# Side-chain swaps in a nanobody designed against a fungal RNase III domain-containing protein

A loop tryptophan is the landmark of this site on an RNase III domain-containing protein from Agaricineae. The rest of the site combines exposed loop backbone with hydrophobic and charged residues from nearby helices.

Target sequence: MQRSVVALIHSRDFSFALPPLTQRAWPMLCDDLDRERLEFLGDALIGSAISEILFHCRPNEGPGFYTNARMVLVANSTFAHLMQKVGLFELCGTAKKAGDAFETVLAAFHHEFGPQAFQTYLRKSFSPLIESVGSACDRYQCV

Starting nanobody (VHH) sequence: EVQLVESGGGLVQAGGSLRLSCVASGITIKEYQMAWYRQPPGNERDWVATISNDLTFEADSVKGRFTVSRDNAKNTLYLQMNSLEPEDTATYYCWDAKNQIWGQGTLVTVSS

A model of the two together, with the target as the first chain:
């Protein structure tokens, strides 16, 4: 699962964009004093939204698929790869900080634009990754 | 040096159309998240549209009326603005996510 997701993120056919924010939020995200509260909230919000998307998009999966897929899709390392894809890794300096910043950006987006926009953004942006996880699972264990 | 230069703004009557251009230099826009923002007179900058490769998002207030696109050969970002309304009056800015830079802006005035 994870190797397939990482390979897809770095492929030429994969497109990703961070959600819209005010310009003030982005330069401060790696060094903001409130960053830890936002990353805490973002971790929970992203996990919840991805769980709901998996529930609706993959309704006929066997036991353990949803837990394993969510574990890969919302891993801090997955978020760090997404930050690398959009060219913002160097702002943060480390994989951990980049992954934490991704969660912070998503929490800020949820706050500014509301839960419906947040869910729509994640469904559109993570759809290729969710398909990749399903294909890898079908090939190895979930069938 | 990275620079973004917007053009194509002007005065247009309500219901009209304009196409804004943002020419980039010092970067190749093909690989970057780019966006359009606007600042109405006396107000804060508002997000309009975002593009990254084939992925686009538009603000609800402009969805169906505005289309963001780019021409990689010309290193140029576009905003096609249709069915313009007086509330679309603003200075429009091009923005580059990677370098966190803005263009100088181009003024759009929509008269009733």
């Amino acid at each position: 699962m994870q190797r397939s997701v990482v390979a897809l993120i770095h492929s030429r056919d994969f497109s990703f964009a961070l959600p819209p924010l005010t310009q003030r939020a982005w330069p401060m995200l790696c060094d903001d004093l409130d960053r830890e509260r936002l990353e805490f909230l973002g971790d929970a919000l992203i996990g919840s939204a991805i769980s709901e998307i998996l529930f609706h998009c993959r309704p006929n999966e066997g036991p353990g698929f949803y837990t394993n897929a969510r574990m890969v899709l919302v891993a801090n390392s997955t978020f760090a790869h997404l930050m690398q894809k959009v060219g913002l890794f160097e702002l943060c300096g480390t994989a951990k900080k980049a992954g934490d910043a991704f969660e912070t950006v998503l929490a800020a987006f949820h706050h500014e634009f509301g839960p419906q926009a947040f869910q729509t953004y994640l469904r559109k942006s993570f759809s290729p990754l969710i398909e990749s996880v399903g294909s890898a699972c079908d090939r190895y264990q979930c069938v | 040096e990275v620079q973004l230069v917007e053009s194509g703004g002007g005065l247009v009557q309500a219901g009209g159309s304009l196409r804004l251009s943002c020419v980039a230099s010092g970067i190749t826009i093909k690989e970057y998240q780019m966006a359009w923002y606007r600042q109405p007179p006396g107000n804060e900058r508002d997000w309009v549209a975002t593009i990254s490769n084939d992925l686009t998002f538009e603000a609800d207030s402009v969805k169906g009326r505005f289309t963001v696109s780019r021409d990689n050969a010309k290193n140029t970002l576009y905003l096609q603005m249709n069915s313009l309304e007086p509330e679309d009056t603003a200075t429009y800015y091009c923005w580059d996510a990677k370098n966190q830079i803005w263009g100088q802006g181009t003024l759009v005035t929509v008269s009733s």

Binding has not been measured, and every structure and effect described here is a computed prediction. Numbering is sequential along each chain, without an antibody scheme, and swaps are always in the binder.

In the starting design, the first running best, CDR2 lies along target Ser15 to Ala17 and reaches target Tyr121 and Lys124. Binder Gln33 and Tyr37 hydrogen-bond to the target backbone, while CDR3 rests against target Trp26.

## 1. Ser52→Leu, Phe57→Trp and Gln100→Trp

In CDR2, Ser52 hydrogen-bonds to the backbone of target Phe16 and rests on target Ala17, while Phe57 lies against target Tyr121 and Lys124. Gln100, in CDR3, grazes target Trp26 and Pro27. Enlarging all three is predicted to weaken binding greatly. The variant cannot be placed reliably on the target, possibly because of crowding, though no single swap can be blamed.

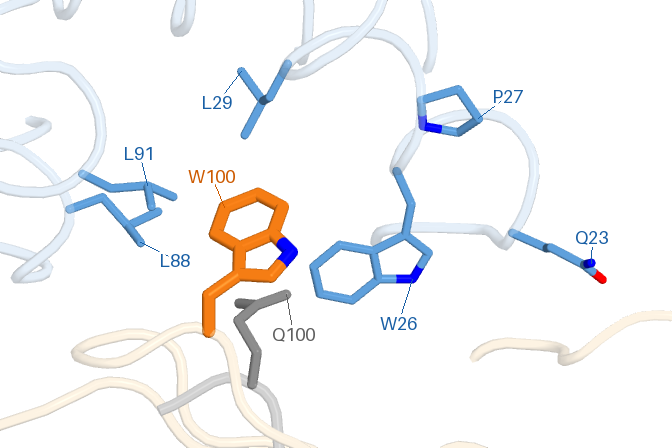
Gln100→Trp, with the old side chain in gray, the new in orange, and target residues including Trp26, Pro27 and Leu29 in blue. Each close-up shows one of several predicted models, with close polar atoms joined by dashes; the discussion ignores those that don't recur across predictions.

## 2. Ser52→Tyr

Here only Ser52 changes, giving up the small side chain that meets target Phe16 and Ala17. The variant is expected to be a much weaker binder and has no well-defined docking position. A phenol ring probably cannot fit where serine approaches the target backbone so closely.

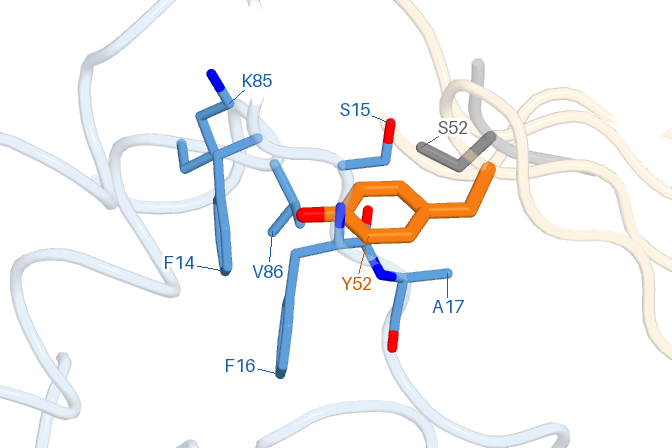
Ser52→Tyr, overlaid on the earlier design's pose, near target Ser15, Phe16 and Ala17.

## 3. Lys98→Tyr and Gln100→Tyr

Both CDR3 residues make only glancing contacts, Lys98 with target Gly87 and Leu88, and Gln100 with target Trp26 and Pro27. The tyrosine pair is computed to be highly unfavorable. No dependable complex emerges, and the faint original contacts do not explain so large an effect.

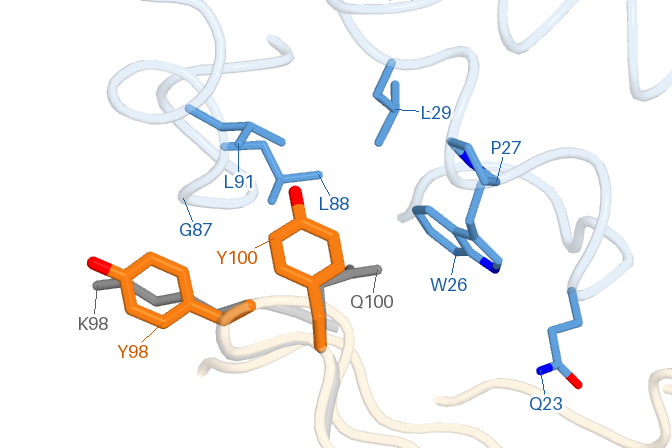
Lys98→Tyr and Gln100→Tyr beside target Trp26, Pro27, Gly87 and Leu88.

## 4. Leu55→Glu and Gln100→Thr

Leu55, in CDR2, nestles against target Ser15, Phe16, Ala17 and Lys124, whereas Gln100 skims target Trp26 and Pro27. Together the swaps are predicted to weaken binding sharply, leaving the binder's placement uncertain. Partly burying a carboxylate could be costly, although the threonine may also contribute.

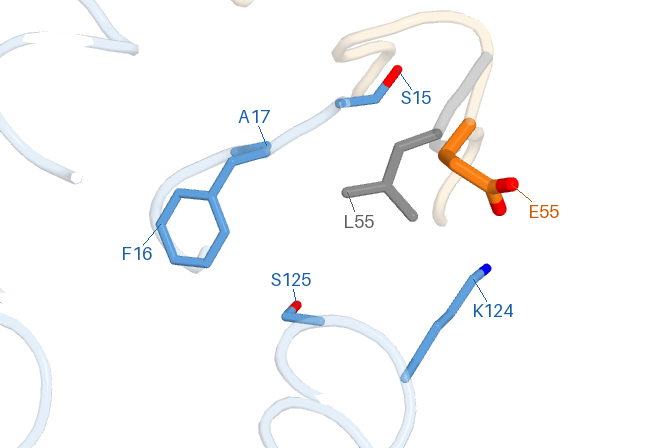
Leu55→Glu, superimposed on the earlier design's pose, with target Ser15, Phe16, Ala17 and Lys124.

## 5. Thr50→Ser and Asn53→Phe

Within CDR2, Thr50 brushes target Ala17, and Asn53 lightly meets target Phe14 and Ser15. A far weaker binder is expected, so the starting design remains the running best. The new contacts cannot be assigned, but a phenyl ring might obstruct CDR2's approach to the target loop.

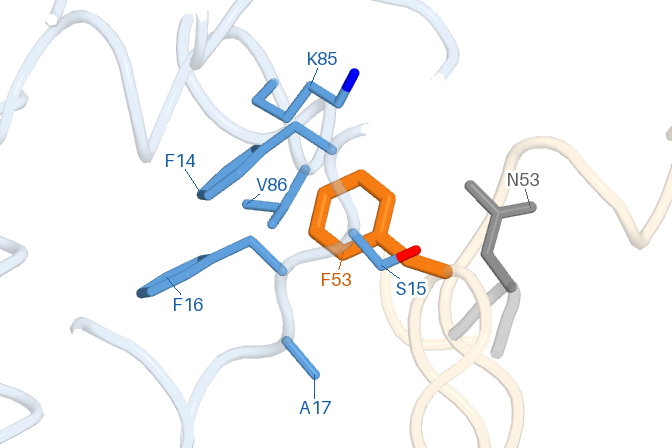
Asn53→Phe, laid onto the earlier design's pose, near target Phe14, Ser15 and Phe16.

## 6. Phe57→Leu

The ring of Phe57 leans on target Tyr121 and Lys124. Leucine is predicted to strengthen binding, and this variant becomes the running best. Leu57 only grazes target Ala17, and binder Leu55 loses its packing against target Lys124. The contacts do not explain the gain, though a smaller hydrophobic side chain may let CDR2 settle more comfortably.

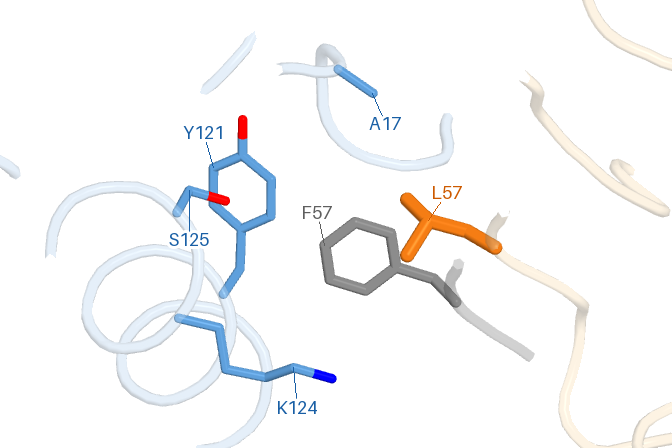
Phe57→Leu among target Ala17, Tyr121 and Lys124.

## 7. Ser52→Asn

Ser52 supplies both a hydrogen bond to the backbone of target Phe16 and packing against target Ala17. The swap is computed to be unfavorable and is not kept. Asn52 preserves the bond but loses the packing, and a new hydrogen bond from binder Gln100 to the backbone of target Trp26 does not compensate. As with tyrosine, the position appears to suit something smaller.

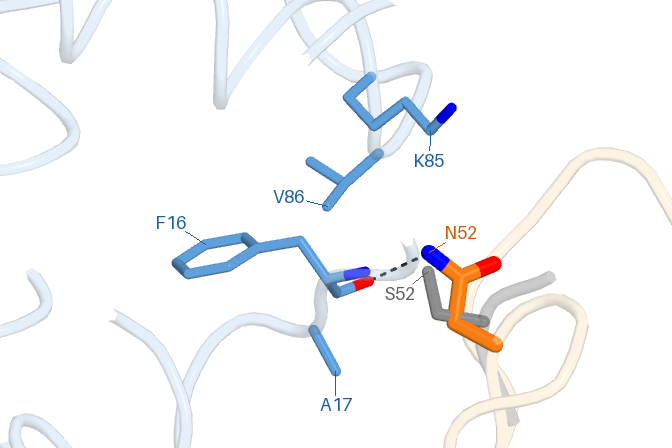
Ser52→Asn next to target Phe16 and Ala17.

## 8. Asn53→Gly and Leu55→Ala

In the running best, Asn53 hydrogen-bonds to the backbone of target Arg12 and Phe14, and both bonds to and rests on target Ser15. Leu55 covers target Ser15, Phe16 and Ala17. The trimmed variant is expected to be a much stronger binder, and both swaps are carried forward.

Gly53 scarcely reaches target Ser15, Ala55 still sits against target Ser15 and Phe16, and binder Leu57 now presses on target Ala17. Less bulk, perhaps with glycine's backbone freedom, may improve the loop's fit enough to outweigh the lost hydrogen bonds.

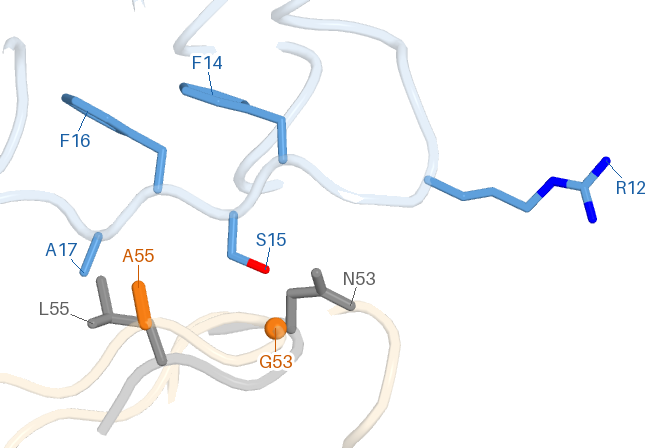
Asn53→Gly and Leu55→Ala along target Arg12, Phe14, Ser15, Phe16 and Ala17.

## 9. Asp54→Asn and Thr56→Ile

These CDR2 residues hydrogen-bond through their own backbones, Asp54 to target Ser15 and Thr56 to target Lys124. Predicted binding is essentially unchanged, and the running best stays. Both bonds survive, plausibly because they need no particular side chain, while binder Lys98 loses its packing against target Leu88.

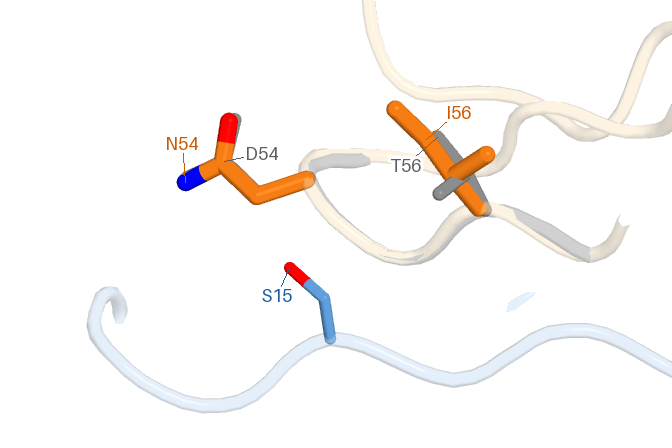
Asp54→Asn and Thr56→Ile with target Ser15.

## 10. Gly53→Gln and Lys98→Trp

Gly53 just brushes target Ser15. Lys98 now lies against target Leu88 and Glu90, forming a salt bridge with the latter. The combination is computed to be strongly unfavorable and yields no trustworthy arrangement. Losing the charge pair, restoring bulk in CDR2, or both could be responsible.

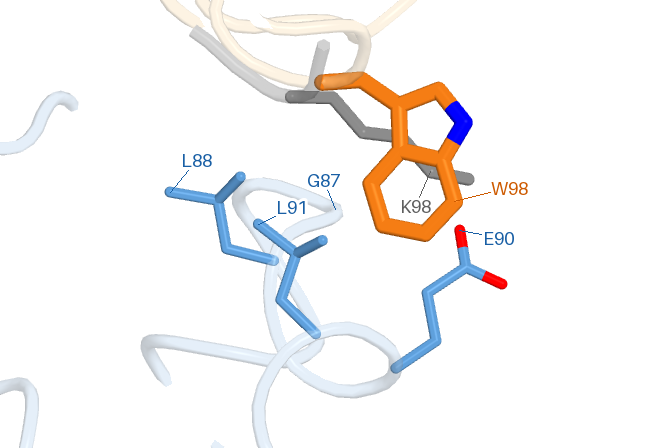
Lys98→Trp, overlaid on the earlier design's pose, near target Leu88 and Glu90.

## 11. Glu31→Leu, Tyr32→Glu and Leu57→Gly

Glu31 and Tyr32, in CDR1, have marginal contact with target Val86 and Gly87, while Leu57 fits against target Ala17 and Tyr121. These swaps are predicted to weaken binding severely, and the interface becomes undefined. Removing the leucine side chain is a plausible cause, but its effect cannot be separated from the CDR1 changes.

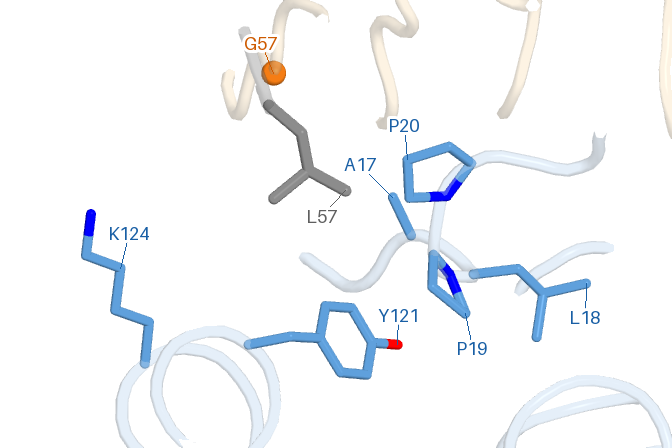
Leu57→Gly near target Ala17, Pro19, Pro20 and Tyr121.

## 12. Gln33→Trp

Gln33, in CDR1, lies against target Ala17 and Leu18 and hydrogen-bonds to the latter's backbone. With tryptophan there, the design is expected to be a much weaker binder. It finds no convincing position, suggesting that a rigid indole cannot reproduce the slender amide's fit and bonding geometry.

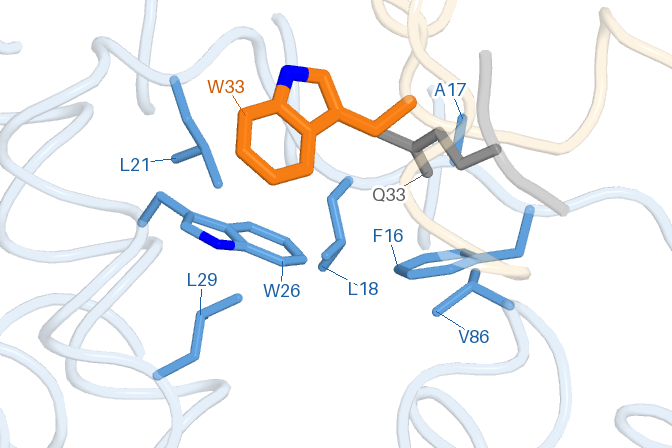
Gln33→Trp among target Ala17, Leu18, Leu21 and Trp26.

## 13. Gly53→Ala and Leu57→Asn

Gly53 sits at the edge of target Ser15, and Leu57 provides nonpolar contact with target Ala17 and Tyr121. The computed effect is highly unfavorable, with no reliable new contacts. A polar amide may be a poor substitute for leucine, or even a methyl group at binder position 53 may disturb the loop.

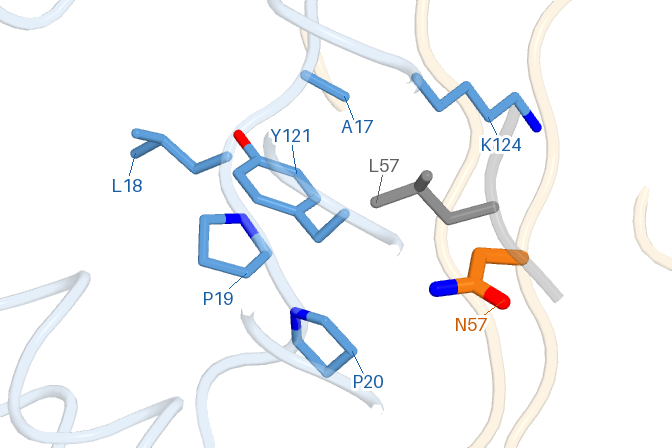
Leu57→Asn beside target Ala17, Tyr121 and Lys124.

## 14. Thr28→Ile, Asp54→Thr and Ala97→Leu

Thr28, in CDR1, has no persistent target contact. The backbone of Asp54 bonds to target Ser15, and Ala97, in CDR3, only just reaches target Leu88. The trio is predicted to strengthen binding and gives the new running best.

Leu97 packs against target Trp26 and Leu88, Thr54 keeps the backbone bond and adds a side-chain hydrogen bond to target Ser15, and Ile28 remains unengaged. Fuller hydrophobic packing and the added bond could each contribute.

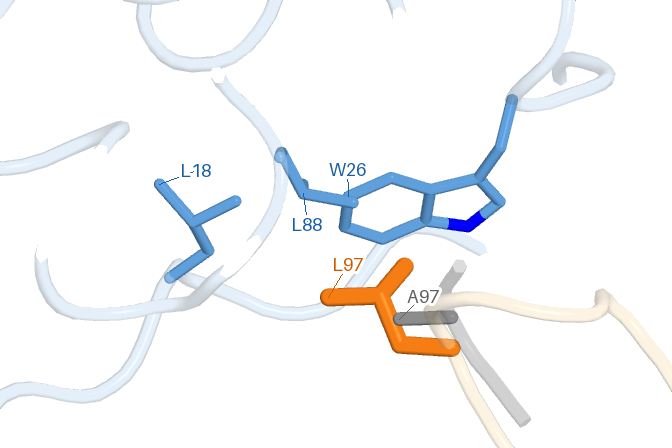
Ala97→Leu with target Leu18, Trp26 and Leu88.

## 15. Tyr32→Arg, Thr56→Ile and Lys98→Arg

In the running best, Tyr32 makes no lasting contact, Thr56 bonds through its backbone to target Lys124, and Lys98 rests on target Leu88 without a salt bridge. This variant is expected to be a stronger binder, and all three swaps are kept.

Arg98 retains the packing and forms a salt bridge with target Glu90, while Arg32 and Ile56 leave their positions' contacts unchanged. Arginine's longer reach toward the carboxylate is a likely explanation, although no variant isolates it.

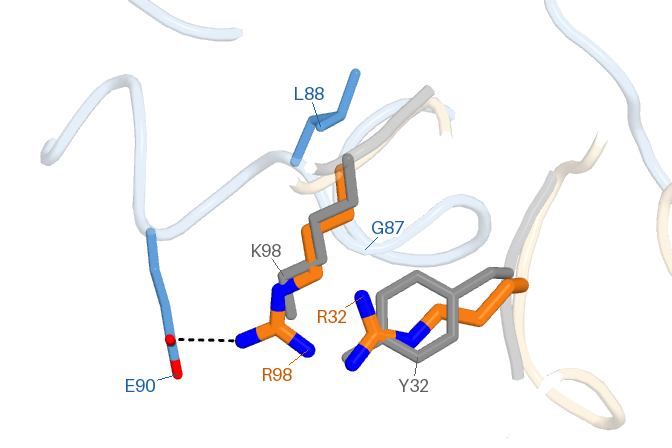
Lys98→Arg and Tyr32→Arg with target Gly87, Leu88 and Glu90.

## 16. Leu97→Lys

Leu97 now sits among target Leu18, Trp26 and Leu88. Lysine is predicted to weaken binding drastically, and no credible complex results. This lone swap probably forces a charge into a hydrophobic patch, where little repays the cost of shedding its water.

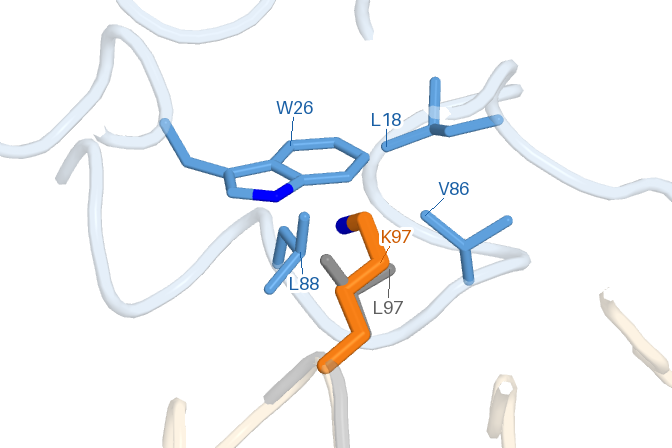
Leu97→Lys, superimposed on the earlier design's pose, among target Leu18, Trp26 and Leu88.

## 17. Glu58→Asp

Glu58, in CDR2, has no consistent partner on the target. Shortening it is computed to be roughly neutral, and the swap is not retained. Asp58 likewise makes no steady contact and keeps the same charge, which probably accounts for the indifference.

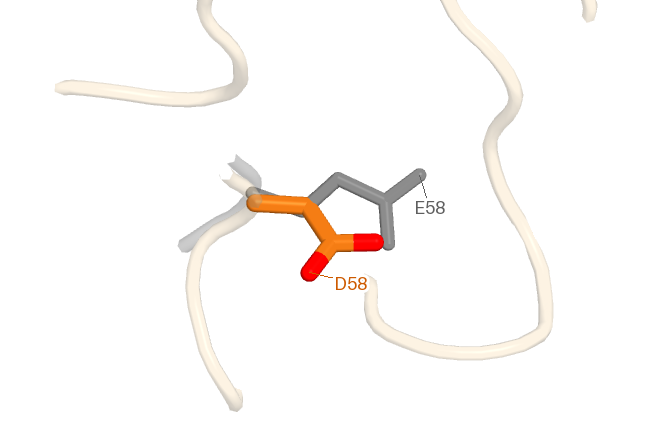
Glu58→Asp, with no target residue near enough to be drawn.

## 18. Gly53→Ser, Trp95→Val and Arg98→Thr

Gly53 grazes target Ser15. In CDR3, Trp95 lies against target Trp26, and Arg98 engages target Leu88 and Glu90. The variant is expected to be a far weaker binder, and its placement is unresolved. The short replacements in CDR3 probably sacrifice both aromatic packing and the salt bridge, and the serine may add to the penalty.

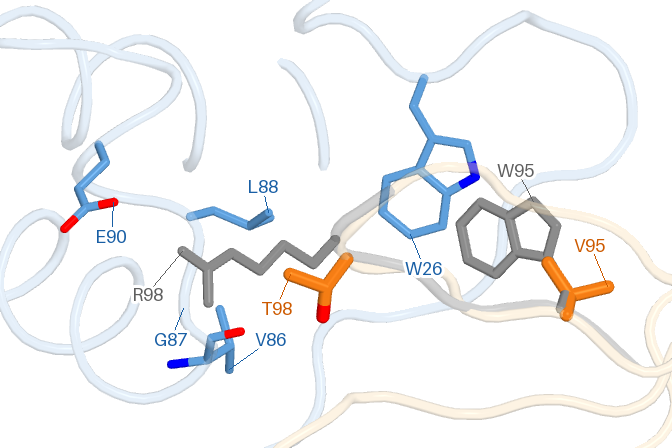
Trp95→Val and Arg98→Thr, laid onto the earlier design's pose, near target Trp26, Leu88 and Glu90.

## The resulting design and the target's preferences

Variant 15 is the best overall and is expected to be a much stronger binder than the starting design. It carries Thr28→Ile, Tyr32→Arg, Asn53→Gly, Asp54→Thr, Leu55→Ala, Thr56→Ile, Phe57→Leu, Ala97→Leu and Lys98→Arg.

Final sequence: EVQLVESGGGLVQAGGSLRLSCVASGIIIKERQMAWYRQPPGNERDWVATISGTAILEADSVKGRFTVSRDNAKNTLYLQMNSLEPEDTATYYCWDLRNQIWGQGTLVTVSS

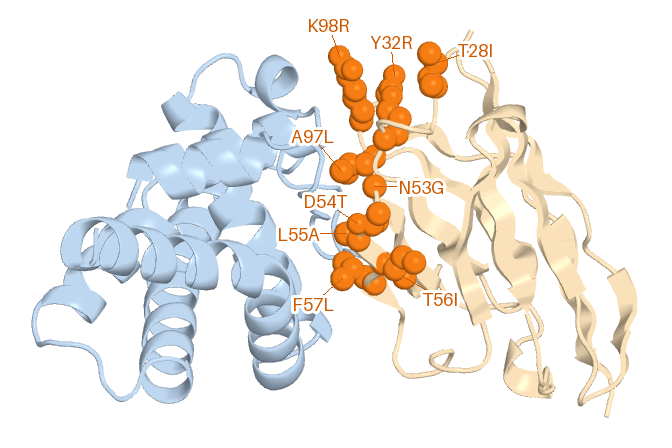
The whole final complex, with the target in pale blue, the binder in pale orange and side chains that differ from the start as orange spheres.

The predictions favor a compact, hydrogen-bonding surface along target Ser15 to Leu18. Single swaps support binder Gln33 and Ser52, and leucine over phenylalanine at position 57. Small residues at binder positions 53 and 55 are favored as a pair, while positions 54 and 56 bond through their backbones and tolerate some change. Binder framework residues Tyr37 and Trp47, never varied, respectively bond to the backbone of target Leu21 and cover target Pro20 and Phe113.

In CDR3, the predictions favor hydrophobic packing around target Trp26, supplied by binder Trp95 and Leu97 with Gln100 alongside, and probably a long, positive side chain at position 98 facing target Glu90. They argue most directly against bulky rings at binder positions 33 and 52 and lysine at 97. With less certainty, because those swaps come in combinations, they also disfavor enlarging Gly53, placing an acid at 55, or stripping the binder of its hydrophobic side chain at 57 or its positive charge at 98.